User: The target is a PadR family transcriptional regulator from Bacillota.

Target sequence: MNIQFKKGALEMIVLLIIKKEPQYGYSLVQNISKHMMIAEGTVYPLLRRLVKESCLTTYYEPSMEGPARKYYELTRVGNQRLQQLKSEWHEFVSIVKIFIEESECE

Starting antibody Fv, numbered sequentially along each chain: VH: EVQLVQSGAEVKKPGSSVKVSCKASGGTFGGLLFSWVRQAPGQGLEWMGAIFLRQGTANYAQKFQGRVTITADESTSTAYMELSSLRSEDTAVYYCARIHLESFFAYYWGQGTLVTVSS VL: NFMLTQPHSVSESPGKTVTISCTRSSGNIGDDSVQWYQQRPGSAPTTVIYEHKMRASGVPDRFSGSIDSSSNSASLTISGLKTEDEADYYCQSEEDDPFIMVFGGGTKLTVL

Here is the predicted structure of the unmutated complex.
């Protein structure tokens, strides 16, 4: 898959996974990796940005052997962002489909 | 419990290279990012670079770009730092640290490796 | 890129409270995490505070961290000061994309 397509959809994918249930960074990377190759260095900066933009909140779970584990949870603002992204994605796909069909006809 | 064990002290001539190892043992592994930090005598901590162990991709401080190479061997949980074209100013204790990826902070530190560059 | 500035030294008597500051030169102190490391002479650093205020395992609750957006700074506060707290203390923050660690210059704490 082209890297620009991955980056264009990654924010929406991250929000979709977190909407289903809260994630910690490693679990999120594992979930995405089931379907596409992704670098941890791409996912963690995105998570930090989404927190700064109030699309995610964080909470900690204690750990016996290290730092507390940081979980990400979807906010109301984040869910609104997600619905907007889904709408824009559907519109984009519809537009691209028009041009693909035009090139295959005639 | 997590331990980071580094290779032993080294004495080097100017213009040569040094390669320091850092082996992680114990504890649970998740999100493996290793960082290298040095400290010249009487000075503060200076970041050199880091490597994402699973992907093998490294990032370097601007100051060391071109002279430092950071590599890793996931199968042995070992990170390596090689510094070339050594100068007397490179005399320092070199530390590895394990970075937690959510906030990019060092939680576990190695014992340090003294590298002395003398003519 | 930003810098973190710490005082060169601070001192205080046993049982008292000391605060070590860490001022960020540009951007906002709250945009990135702030860590505090303790280093005794001849030893590797150890983590005392991460994520502004989280204590590392085994760190007494008399150690606390905070940030102040108005002064663009972080603080490490040690109450009930003990002679064993005498050490160098470093603050650290980061940039991402690309990943960069930024250390303060360090503060020598003397317990008199």
């Amino acid at each position: 898959m082209n890297i620009q397509f991955k980056k264009g959809a990654l924010e929406m994918i991250v929000l979709l996974i977190i909407k289903k249930e809260p994630q910690y960074g490693y679990s999120l990377v594992q979930n995405i990796s089931k379907h596409m190759m992704i670098a941890e260095g791409t996912v963690y900066p995105l998570l930090r940005r989404l927190v700064k933009e109030s699309c995610l909140t964080t909470y900690y779970e204690p750990s016996m052997e290290g730092p507390a584990r940081k979980y990400y949870e979807l906010t109301r603002v984040g869910n609104q962002r997600l619905q907007q992204l889904k709408s824009e994605w559907h519109e984009f796909v519809s537009i691209v489909k028009i041009f693909i069909e035009e090139s295959e006809c005639e | 419990e997590v331990q980071l064990v580094q290779s032993g002290a080294e004495v080097k001539k100017p213009g040569s290279s040094v390669k320091v190892s850092c082996k992680a043992s114990g504890g649970t592994f998740g999100g493996l990012l290793f960082s290298w930090v040095r400290q010249a005598p009487g000075q503060g901590l200076e970041w050199m670079g880091a490597i994402f162990l699973r992907q093998g991709t490294a990032n370097y401080a601007q100051k060391f770009q071109g002279r430092v190479t950071i590599t890793a061997d996931e199968s042995t949980s070992t990170a390596y730092m090689e510094l070339s074209s050594l100068r007397s100013e490179d005399t320092a204790v070199y530390y590895c640290a394990r970075i937690h990826l959510e906030s990019f902070f060092a939680y576990y530190w190695g014992q340090g490796t003294l590298v002395t560059v003398s003519s | 890129n930003f810098m973190l500035t710490q005082p060169h030294s601070v001192s205080e008597s046993p049982g008292k409270t000391v605060t070590i500051s860490c001022t960020r030169s540009s951007g906002n102190i709250g945009d990135d995490s702030v860590q505090w490391y303790q280093q005794r002479p001849g030893s590797a650093p150890t983590t005392v505070i991460y994520e502004h205020k989280m204590r590392a395992s085994g760190v007494p609750d008399r150690f606390s961290g905070s940030i102040d957006s108005s002064s663009n700074s972080a603080s490490l506060t040690i109450s009930g000061l003990k002679t064993e707290d005498e050490a160098d203390y470093y603050c650290q923050s980061e940039e991402d994309d690309p990943f960069i660690m930024v250390f303060g210059g360090g503060t020598k704490l003397t317990v008199l």

Every structure and binding outcome here is computed from a model's assessment of the interface, not measured.

What happens with VH F104Y and Y107R together?

Expert: The starting design has no reliable placement on the target, so its residues' contacts are unknown. This variant is expected to be a weaker binder. Its placement is also uncertain, leaving no structural explanation, and the start remains the working design.

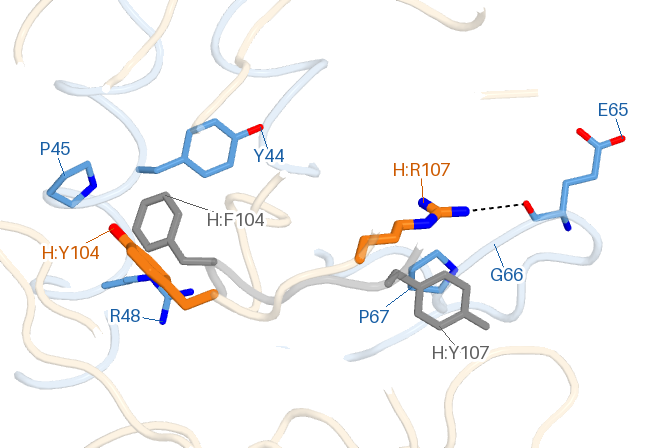
VH F104Y and Y107R near target Y44, R48 and P67, with old side chains in gray, new ones in orange and target residues in blue. Here and below, any dashes link polar atoms that lie close in one sampled model; the text counts only contacts that most of the models share.

User: What about tryptophans, VH S103W with VL E94W?

Expert: Predicted binding is about the same, so neither is kept. The model does settle on a pose: VH W103 lies against target Y60, A68 and K70 and hydrogen-bonds to the A68 backbone, while VL W94 meets target R48. Plausible contacts alone need not mean an improvement.

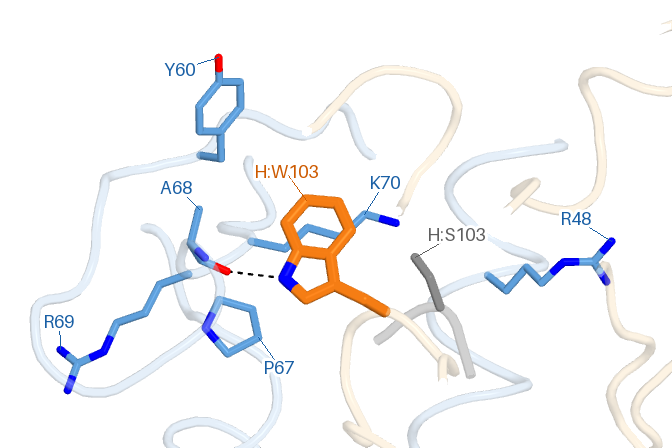
VH S103W with target Y60, A68 and K70.

User: How do VH F52Q and Q55R in CDR-H2 fare?

Expert: They are predicted to weaken binding and are dropped. The pair removes an aromatic ring and adds a positive charge, but without a dependable pose it is unclear which matters.

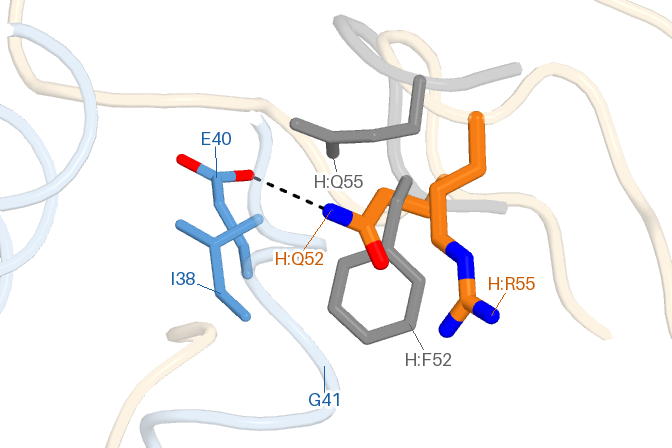
VH F52Q and Q55R beside target I38, E40 and G41.

User: And two valines in CDR-H3, VH H100V and E102V?

Expert: This variant is less likely to bind, by the model. Losing two polar side chains might cost hydrogen bonds, though the placement is too uncertain to show that.

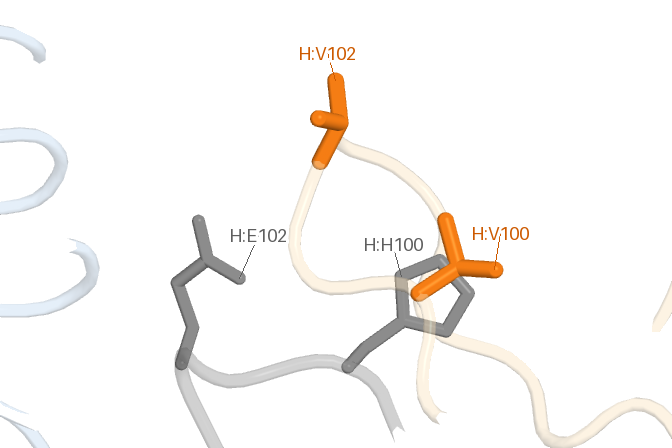
VH H100V and E102V, with the old binder laid onto the new pose and no target residue near enough to draw.

User: What does VL D96Q do alone?

Expert: It leaves predicted binding essentially unchanged and is not carried forward. Replacing this CDR-L3 acid with a neutral amide still gives no trustworthy pose.

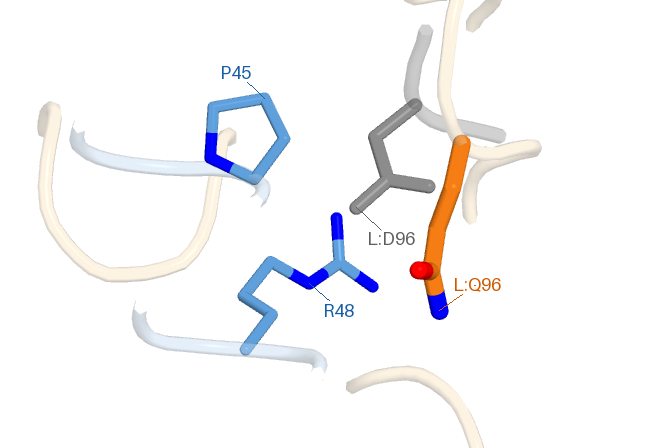
VL D96Q near target P45 and R48.

User: What about VH L101Y?

Expert: That is a predicted loss. Tyrosine is larger and more polar than leucine and may suit the starting loop less well, but there are no reliable contacts to confirm it.

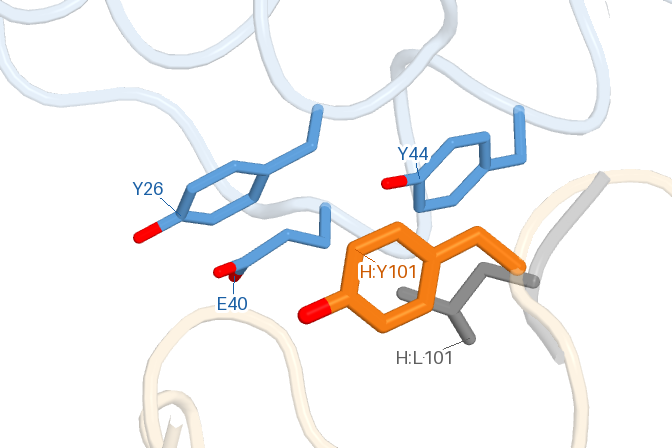
VH L101Y with target Y26, E40 and Y44.

User: Suppose the tyrosines go elsewhere, as VH E102Y and VL E94Y?

Expert: The pair is predicted to destabilize the complex. Two acids become bulky rings at once, and with the binding geometry unresolved, neither can be singled out.

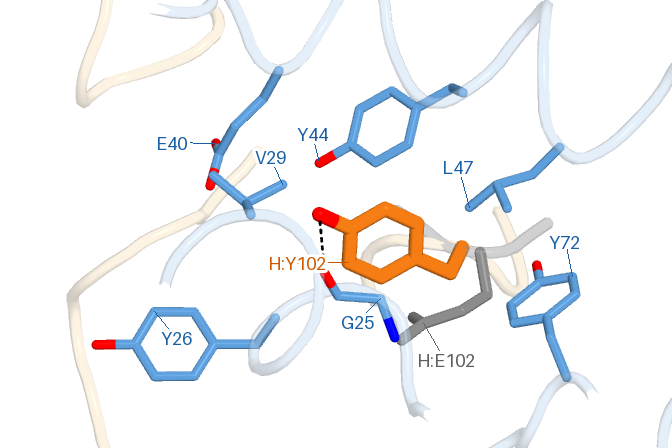
VH E102Y among target Y26, E40, Y44 and Y72.

User: How does VH Y107V compare?

Expert: It is expected to be a weaker binder than the start. Because this replacement stands alone, it suggests that the tyrosine offers something valine lacks, perhaps a broad packing surface. The pose remains doubtful.

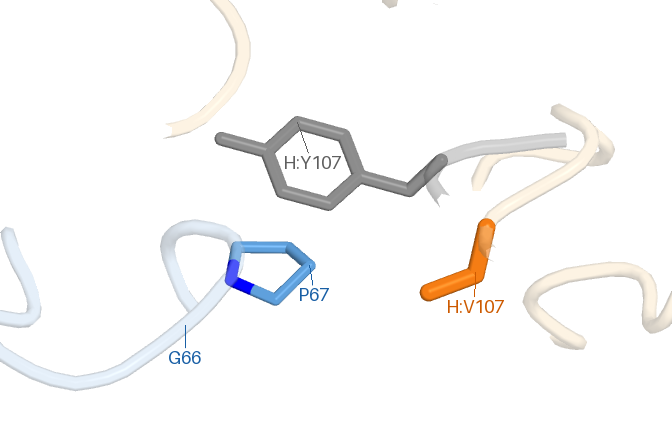
VH Y107V beside target G66 and P67.

User: What comes of VH R54H with VL E51F?

Expert: Binding is predicted to weaken, so the start is still the working design. Each chain gives up a charged side chain, but no firm placement explains the result.

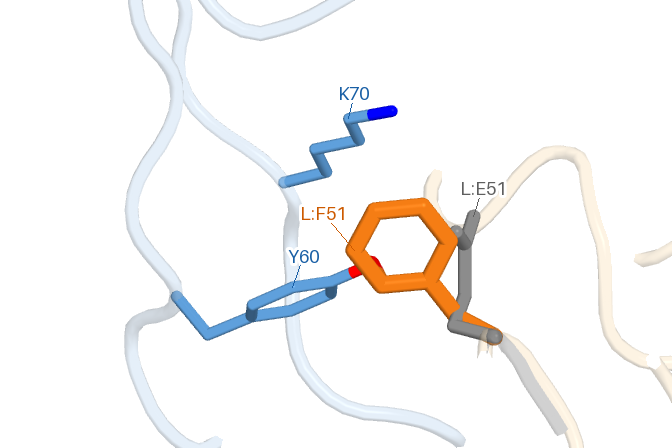
VL E51F near target Y60 and K70.

User: And VH E102D with VL M54L?

Expert: This is a predicted gain, and the variant becomes the working design, now with a defined pose. VH D102 hydrogen-bonds to the backbone of target G25, rests against target K70 and uses its own backbone to bond with target Y72. VL L54 sits against target Y60.

Aspartate keeps the charge on a shorter side chain, which may fit this polar spot better, and leucine is a reasonable partner for an aromatic ring. Either replacement, or both, could be responsible.

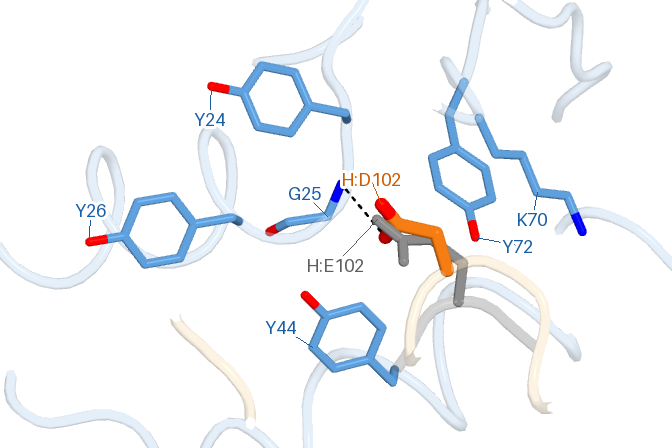
VH E102D with target G25, Y44, K70 and Y72.

User: From there, what about VH G31Y and L101Y?

Expert: In the working design, the VH G31 backbone hydrogen-bonds to target E40, and VH L101 leans on target Y44. The variant is about as likely to bind, by the model, and is not adopted.

VH Y31 finds no lasting contact. VH Y101 spreads across target Y26, E40 and Y44 and hydrogen-bonds to E40, while VH L32 reaches target Y44. These additions may offset the lost bond, although VH L101Y alone is unfavorable in the starting design, so its effect may depend on its surroundings.

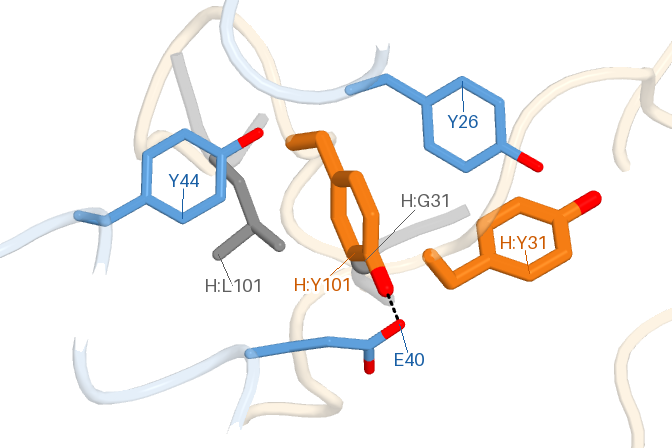
VH G31Y and L101Y near target Y26, E40 and Y44.

User: What do VH R54Y and D102G do?

Expert: VH R54 only grazes target Q30 and E40, whereas VH D102 engages target G25, K70 and Y72. The result is a large predicted loss, and the model can no longer place the antibody reliably. Glycine removes the aspartate side chain and loosens the loop, a plausible cause, but VH R54Y may contribute too.

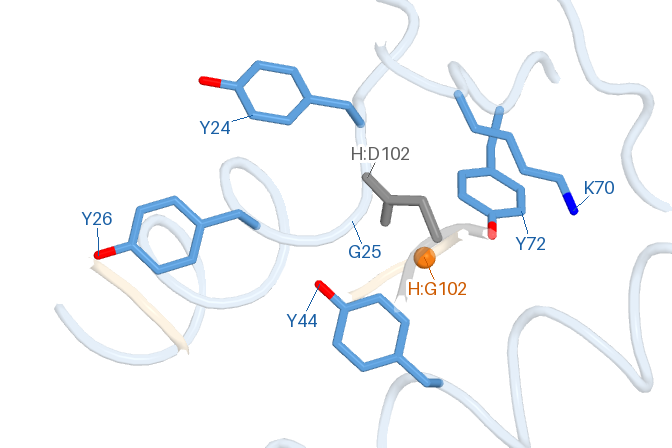
VH D102G with target G25, Y44, K70 and Y72.

User: What about VH F29E in CDR-H1?

Expert: VH F29 has no consistent contact with the target. Its replacement is predicted to strengthen binding and joins the working design.

VH E29 forms a salt bridge with target R69 and lies against target Y24 and Y26, so the gain probably comes from giving an idle position a complementary charge. Elsewhere, the VH L32 backbone bonds to target E40, and VH D102 adds packing against target Y44 and a hydrogen bond to target Y72. Bonds from VH Q55 and D102 to the backbones of target G41 and G25, respectively, disappear.

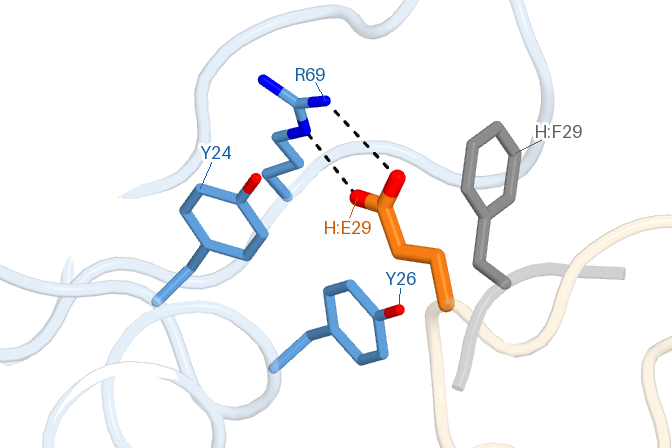
VH F29E beside target Y24, Y26 and R69.

User: How does VH F104M fare?

Expert: VH F104 rests against target R48. Methionine here is predicted to stabilize the complex and is carried forward.

VH M104 touches the same arginine, which gains a hydrogen bond from the VH L101 backbone but loses its salt bridges with VL D32 and E94. A flexible side chain may let target R48 settle against CDR-H3 more comfortably than a rigid ring does.

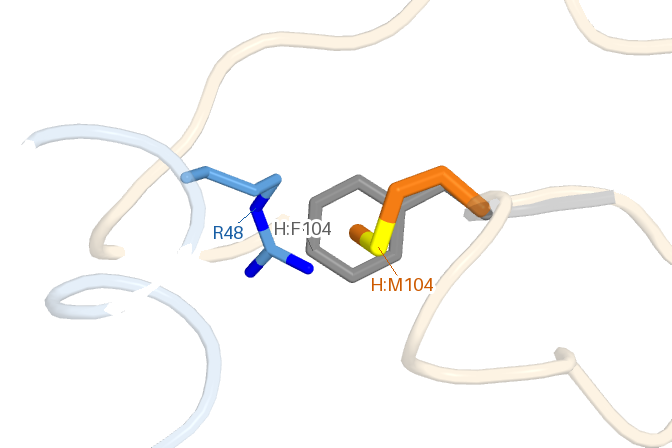
VH F104M next to target R48.

User: What about the conservative pair VH L32I and R54K?

Expert: Both positions currently engage target E40, VH L32 through a backbone hydrogen bond and VH R54 through a salt bridge. The variant is less likely to bind, by the model, and is set aside.

VH I32 makes no persistent contact, and VH K54 merely brushes target E40. VH T28 loses its hydrogen bond to target Y26 and VH E29 leaves target Y24, although VH D102 regains its bond to target G25. Holding this patch seems to depend on side-chain shape as well as chemical class.

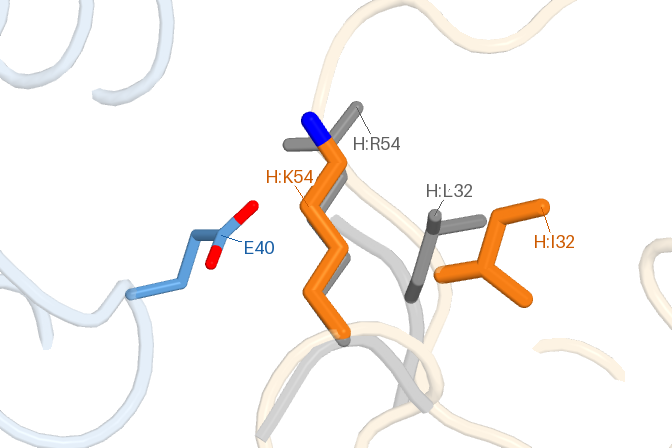
VH L32I and R54K near target E40.

User: And VH G31P?

Expert: VH G31 makes only glancing contact with target E40 in the working design. Proline is predicted to weaken binding, so glycine stays.

VH P31 presses against target Y26 and Y44, VH D102 bonds to target G25 and Y44, and VL D32 forms a salt bridge with target K52. However, VH T28 loses its bond to target Y26, and VH E29 no longer lies against target Y24 and Y26. Proline's rigidity may reshape CDR-H1 at the expense of more valuable contacts.

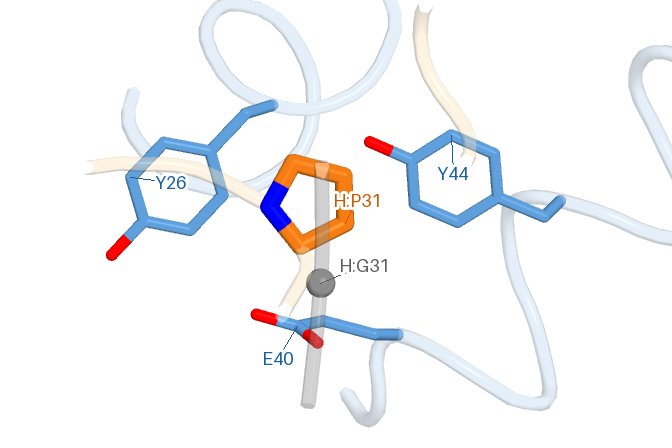
VH G31P with target Y26, E40 and Y44.

User: What happens with VH D102Y and Y107W?

Expert: VH D102 nestles among target Y44, K70 and Y72, hydrogen-bonding to Y72 and, through its backbone, to K70. VH Y107 covers target P67. This variant is expected to be a much weaker binder, and it has no dependable pose. Tyrosine may be too bulky for the aspartate's site, though the tryptophan's effect cannot be separated out. Neither is kept.

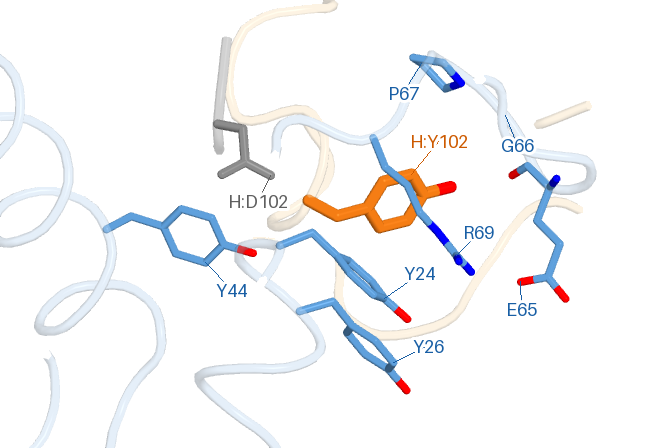
VH D102Y, with the variant laid onto the earlier design's pose, near target Y24, Y26, Y44 and R69.

User: What about VH F105A with VL G30R?

Expert: VH F105 touches target P67, while VL G30 has no regular partner on the target. Together the replacements give a predicted gain and enter the working design.

Neither new residue holds a steady target contact, but VH Y107 now also reaches target G66. Removing the phenyl ring may let that target loop approach the tyrosine. The contacts explain little beyond that, and the credit cannot be assigned to one replacement.

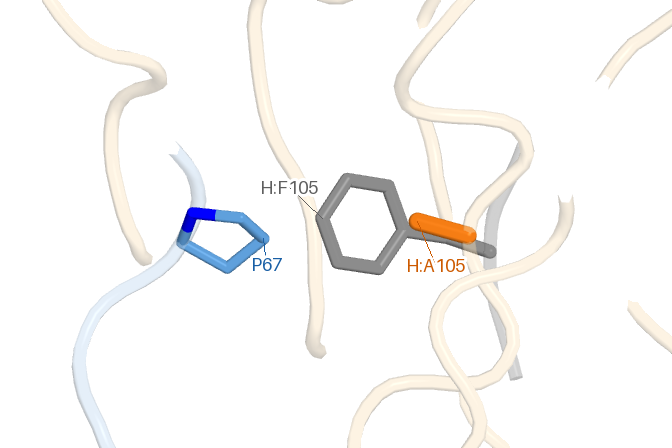
VH F105A beside target P67.

User: Which design comes out best overall?

Expert: It carries VH F29E, E102D, F104M and F105A with VL G30R and M54L. It is expected to be a much stronger binder than the start, with moderate confidence in its modelled interface.

Its sequence is: VH: EVQLVQSGAEVKKPGSSVKVSCKASGGTEGGLLFSWVRQAPGQGLEWMGAIFLRQGTANYAQKFQGRVTITADESTSTAYMELSSLRSEDTAVYYCARIHLDSMAAYYWGQGTLVTVSS VL: NFMLTQPHSVSESPGKTVTISCTRSSGNIRDDSVQWYQQRPGSAPTTVIYEHKLRASGVPDRFSGSIDSSSNSASLTISGLKTEDEADYYCQSEEDDPFIMVFGGGTKLTVL

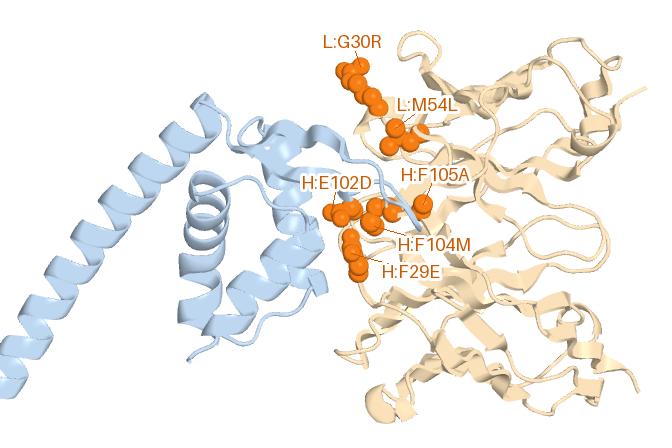
The whole final complex, with the target in pale blue, the binder in pale orange and side chains that differ from the start as orange spheres.

User: What does this target want from a binder?

Expert: The predictions favor acids facing its basic residues: VH E29 pairs with target R69, VL E51 with target K70, and VL D96 with target R48. Only the first is supported by a gain from a single replacement, and VL D96Q is neutral in the starting design.

In CDR-H3, they favor a short acid at VH 102, among target Y44, K70 and Y72, leucine at VH 101 against target E40 and Y44, and flexible methionine at VH 104 against target R48. Rings at VH H100, VH Y107 and VL Y50 gather around target P67, while VH 105 can be small. Around this core, VL L54 meets target Y60, VL D97 meets target P45, the VH L32 backbone bonds to target E40, and VH F52 and Q55 cover target A39 to G41.

The predictions argue against proline at VH 31, valine at VH 107 and changes that pull CDR-H1 away from target Y24 and Y26. Glycine, valine and tyrosine at VH 102 also look best avoided, although each appears only alongside another replacement.